Mutating a minibinder against Cas1

This site on the bacterial CRISPR-associated endonuclease Cas1 poses a problem of mixed chemistry. Its helices and loops present phenylalanine and proline rings alongside aspartates, arginines and exposed backbone, so a binder must cover nonpolar surface without stranding polar groups. All structures and effects described here come from computation, not from experiment.

Target sequence: MIDRILDFSSRPARLFVRRHQLMVEQPGQPLRSVPLTEVAVLLVAHPQVTYTQAVLVELTQAGGVMVVCDQRHLPIGLLLPLTGHGLAPPRMRAQADASRPTKKRLWQQIVRAKIRSQAACLESLHLSDFGLRRLVKSVRSGDTTNVEAQAARRYWQFLFGDHALRRDRTATDENLLLNYGYAVLRAIVARAIVAAGLHPALGIHHHHRENAYCLADDLMEPFRPLVDRAVVERCRANPDFVGLDPETKRFLVSRLTGLVELEGQQATLFTACRRLAASLVDVFQKKGRNLLLPQW

Starting binder sequence: MLTVEEVIELFEKIIESLGGKVKSFKQRALTLDDDETYVFLRFIVKDKDGGRIVIYVHLKEDKKSKSAVILKVQIYRYSS

The 80-residue binder meets the target with four β-strands. Every mutation is in the binder, and every residue numbered above 80 is the target's. Each variant is made from the best design so far and compared with it.

Variant 1. With p.Lys26Arg and p.Ser80Asn, the predicted grip on the target is tighter than before. On strand 1, Lys26 simply rests against target Asp162, whereas Arg26 adds a salt bridge to it and a hydrogen bond to His163. Loop position 80 makes no lasting contact either way. Elsewhere, binder Ile44 gains contact with Pro239 and Arg42 loses its salt bridge to Asp162, among other shifts. Arginine's broad guanidinium group plausibly helps, but neither mutation is tested alone. Both are carried forward.

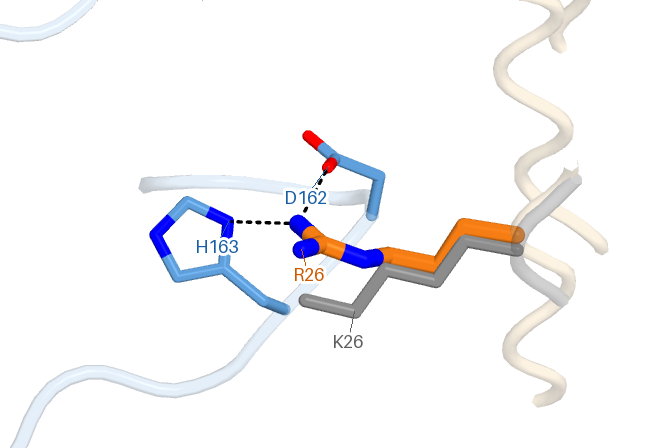
The p.Lys26Arg site, with the old side chain in gray, the new one in orange and target Asp162 and His163 in blue. The close-ups each come from a single predicted structure, whose polar contacts are dashed; the text follows the consensus of the predictions, so the two can differ.

Variant 2. Should p.Arg42Gln be made, recognition of the target is predicted to deteriorate sharply. Either side chain at this strand 2 position only grazes target Asp162 and Pro239, although binder Arg28 loses a hydrogen bond to the His163 backbone. The contacts hardly explain so large a drop; removing positive charge near Asp162 may contribute. Arg42 stays.

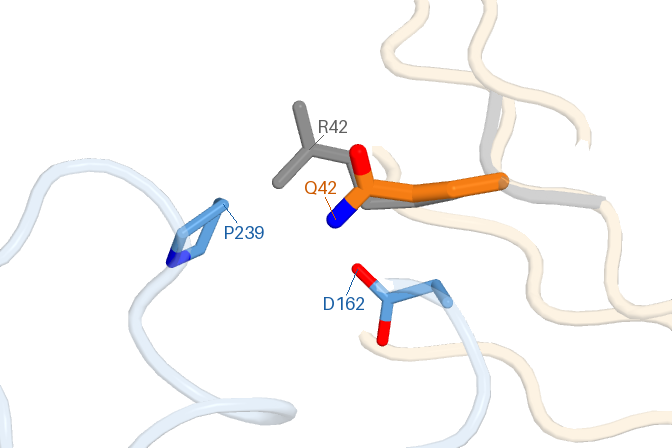
The p.Arg42Gln site with target Asp162 and Pro239.

Variant 3. For p.Arg42Tyr with p.Leu71Tyr, the computed binding verdict is strongly unfavorable. Beforehand, Arg42 skims target Asp162 and Pro239, and Leu71 on strand 4 skims His126 and Leu127. With both tyrosines, the binder cannot be placed reliably, and neither mutation can be singled out. Both are dropped.

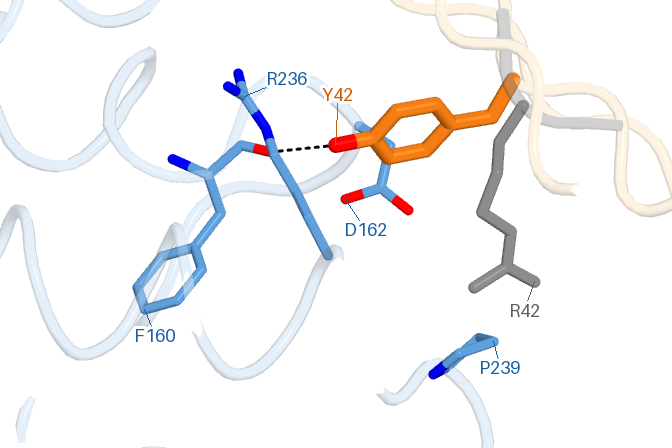
The p.Arg42Tyr site with target Phe160, Asp162, Arg236 and Pro239.

Variant 4. The p.Tyr78Leu variant's modelled grip is tighter than before. On strand 4, Tyr78 lies against target Ala237 and hydrogen-bonds to its backbone, while Leu78 sits against Pro239 instead. An aliphatic side chain on the nonpolar proline ring appears to outweigh the lost bond, even though the salt bridge from binder Asp33 to Arg154 also goes. Leu78 is kept.

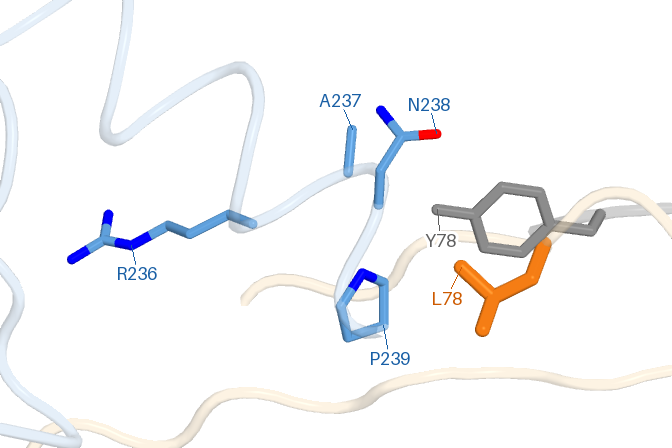
The p.Tyr78Leu site with target Arg236 through Pro239.

Variant 5. Should p.Lys23Tyr be made, recognition is expected to continue essentially unaltered. Neither residue at this strand 1 position holds a contact with the target, which probably explains the indifference. Binder Arg28 regains its bond to the His163 backbone without evident benefit. Lys23 stays.

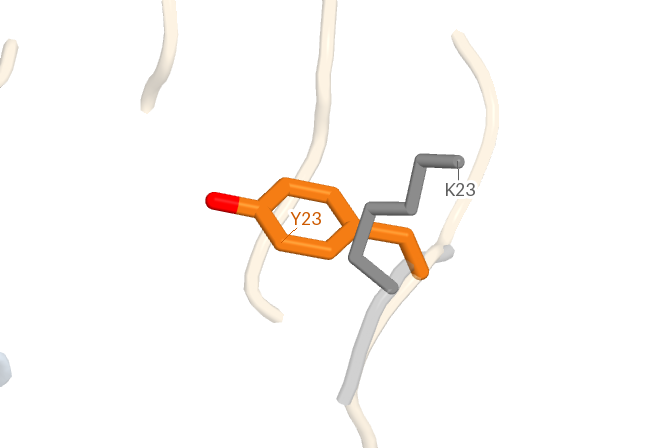
The p.Lys23Tyr site, with no target residue near enough to draw.

Variant 6. Looking at p.Arg28Val with p.Tyr56Asn, the predicted binding verdict is strongly unfavorable. Arg28 on strand 1 hydrogen-bonds to the backbone of target Gln157 and Gly161 and lies along Asp162 to Ala164. Tyr56 on strand 3 leans on Arg236 and bonds to its backbone. The shorter replacements probably cannot span these gaps, but no trustworthy complex emerges and their effects cannot be separated. Neither is kept.

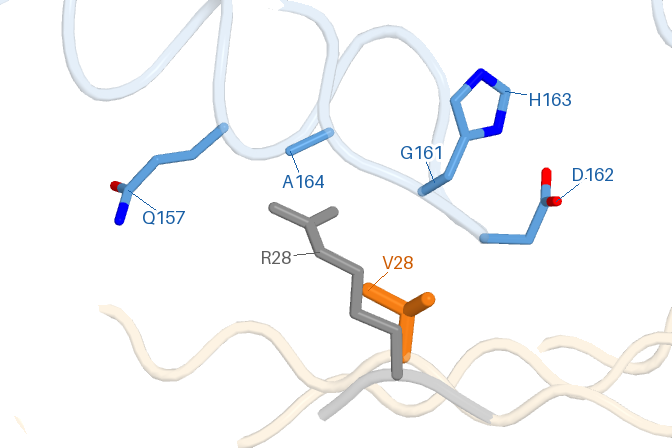
The p.Arg28Val site, overlaid on the earlier design's pose, with target Gln157 and Gly161 through Ala164.

Variant 7. The p.Tyr56Lys variant's predicted grip is far looser than before. Its position on the target is too uncertain for new contacts to be read. Losing the tyrosine's ring contact and backbone bond at target Arg236 is a likely cause, and a positive charge beside that arginine may add repulsion. Tyr56 stays.

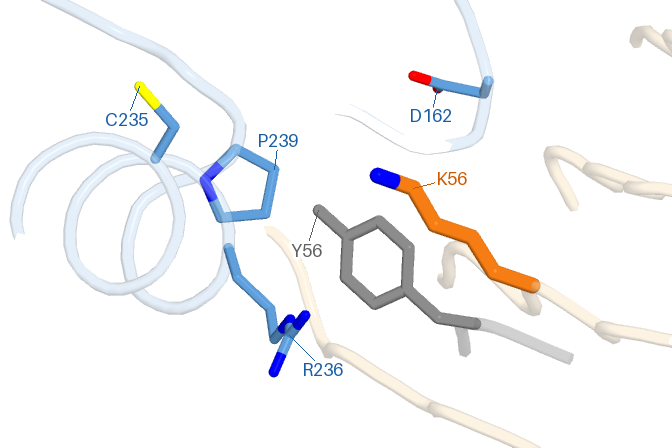
The p.Tyr56Lys site with target Asp162, Cys235, Arg236 and Pro239.

Variant 8. Should p.Ile44Val be made, recognition is predicted to deteriorate. Ile44 on strand 2 touches target Pro239, and valine, shorter by one carbon, no longer does so consistently. The salt bridge from binder Asp33 to Arg154 returns, but apparently does not make up for the missing nonpolar contact. Ile44 is retained.

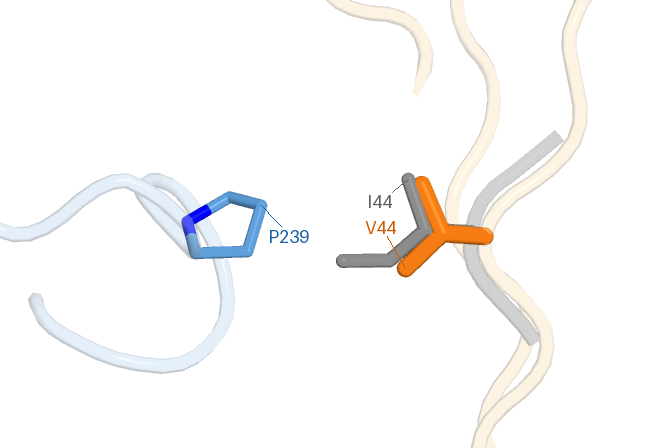
The p.Ile44Val site with target Pro239.

Variant 9. For p.Tyr56Leu, the computed binding verdict is strongly unfavorable. Leucine still presses against target Arg236 but has no hydroxyl to bond with its backbone. Gains elsewhere, including a salt bridge from binder Arg42 to Asp162, do not compensate. Taken with the lysine result, this suggests that the position needs tyrosine's combination of flat ring and polar tip. The mutation is dropped.

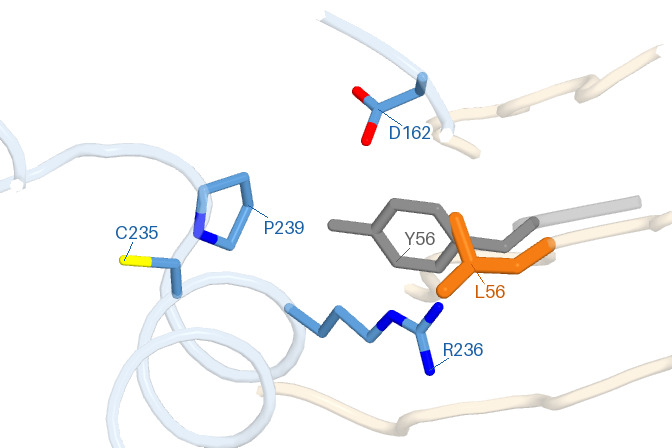
The p.Tyr56Leu site with target Asp162, Cys235, Arg236 and Pro239.

Variant 10. The p.His58Gln variant's modelled grip is tighter than before. His58 on strand 3 rests against target His126, and Gln58 keeps that contact while adding a hydrogen bond to its backbone. The flexible amide may reach a geometry that the ring cannot. A close approach of like charges, binder Lys72 and target Arg236, also disappears. Gln58 is carried forward.

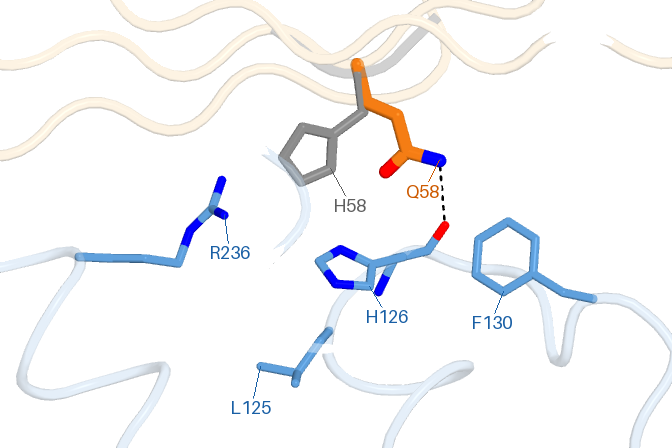
The p.His58Gln site with target Leu125, His126, Phe130 and Arg236.

Variant 11. Should p.Phe40Leu be made, recognition is expected to deteriorate severely. Phe40 on strand 2 nestles among target His126, Phe158, Gly161 and Asp162, whereas the leucine variant finds no dependable placement. Hydrophobicity alone seems insufficient, and a broad aromatic ring may be needed to span these residues. Phe40 stays.

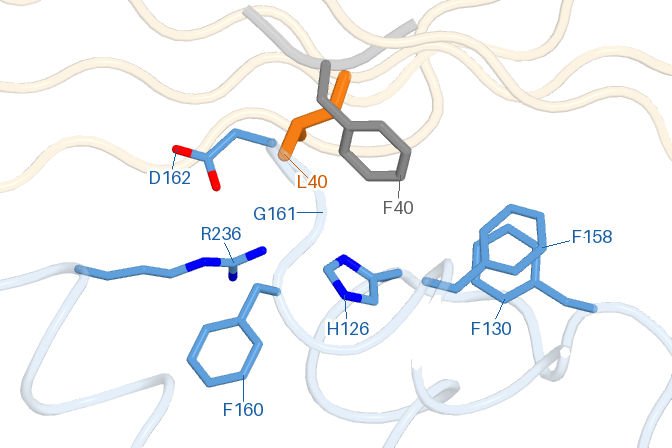
The p.Phe40Leu site with target residues including His126, Phe158, Gly161 and Asp162.

Variant 12. Looking at p.Tyr38Pro, the predicted binding verdict is strongly unfavorable. Tyr38 on strand 2 lies against target Phe130 and Phe158; with proline, no reliable arrangement of the complex emerges. Proline lacks a backbone NH and restricts the chain's angles, so it may distort the strand. It is not kept.

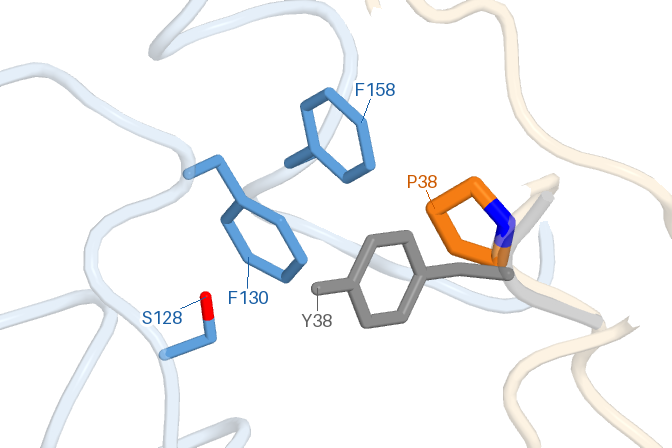
The p.Tyr38Pro site, overlaid on the earlier design's pose, with target Ser128, Phe130 and Phe158.

Variant 13. The p.Tyr38Val variant's predicted grip is tighter than before. Valine meets target Phe130 and Phe158 as tyrosine does, while binder Leu32 and Asp33 lose, respectively, a packing contact and a salt bridge with Arg154. The contacts alone do not explain the gain. Unlike proline, β-branched valine suits a strand, and it may support the sheet while still offering a nonpolar surface. Val38 is kept.

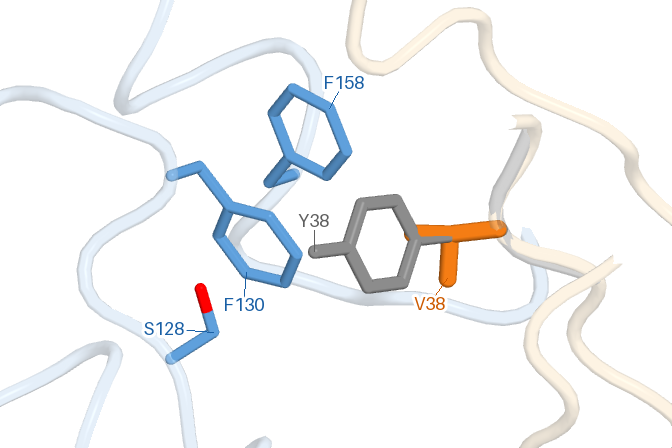
The p.Tyr38Val site with target Ser128, Phe130 and Phe158.

Variant 14. Should p.Arg28Gln be made, recognition is predicted to deteriorate. Glutamine keeps the hydrogen bond to the backbone of target Gly161 and still lies against Asp162 and His163. It loses arginine's backbone bonds to Gln157 and His163 and the contact with Ala164. Arginine's length and spread of donors probably let it engage more of this stretch. Arg28 stays.

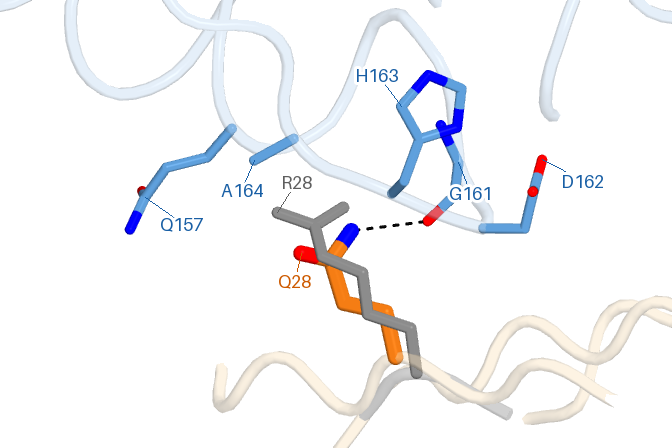
The p.Arg28Gln site with target Gln157 and Gly161 through Ala164.

Variant 15. For p.Val54Leu, the computed binding verdict is strongly unfavorable. Both side chains at this strand 3 position touch target Pro239. With leucine, however, binder Tyr56 loses its bond to the Arg236 backbone, and binder Lys72 comes close to that arginine's like charge. The extra bulk may shift how the sheet sits. Val54 is retained.

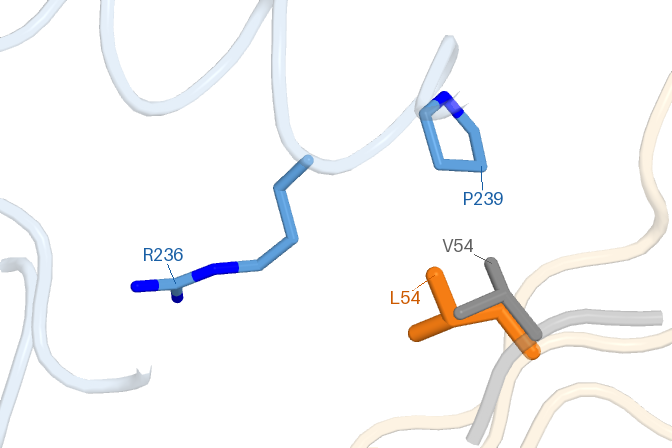
The p.Val54Leu site with target Arg236 and Pro239.

The best design overall is variant 13, which carries p.Lys26Arg, p.Tyr38Val, p.His58Gln, p.Tyr78Leu and p.Ser80Asn. It is predicted to bind far better than the start, and its interface is modelled with confidence.

Final binder sequence: MLTVEEVIELFEKIIESLGGKVKSFRQRALTLDDDETVVFLRFIVKDKDGGRIVIYVQLKEDKKSKSAVILKVQIYRLSN

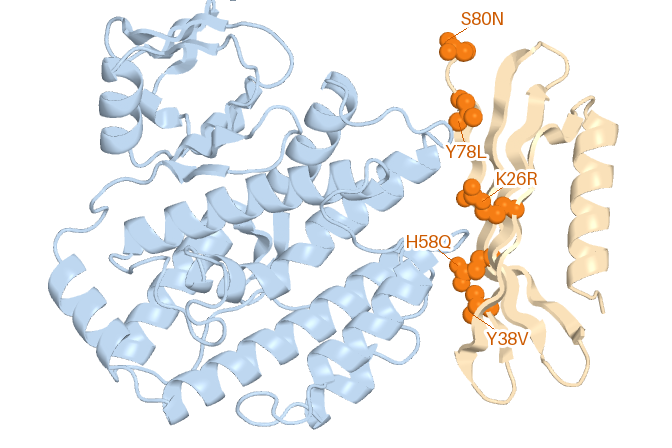
The whole final complex, with the target in pale blue, the binder in pale orange and side chains that differ from the start as orange spheres.

Against this target, the predictions favor polar side chains that reach its backbone: binder Arg28 at Gln157, Gly161 and His163, Tyr56 at Arg236, and Gln58 at His126. They also favor arginine near target Asp162, at position 42 and probably at 26. The nonpolar contacts call for particular shapes: aromatic Phe40 between target His126 and the Gly161 loop, compact Val38 against Phe130 and Phe158, and aliphatic Ile44, Val54 and Leu78 around Pro239. Binder Leu30, Leu32, Arg52, Lys72, Gln74 and Tyr76 also meet the target, but their preferences are untested.

The predictions argue against shortening binder residues 28 or 44, removing the charge at 42, replacing the rings at 40 or 56, enlarging 54, and putting proline into the strand at 38. Around target Pro239, even one carbon too many or too few can weaken modelled binding.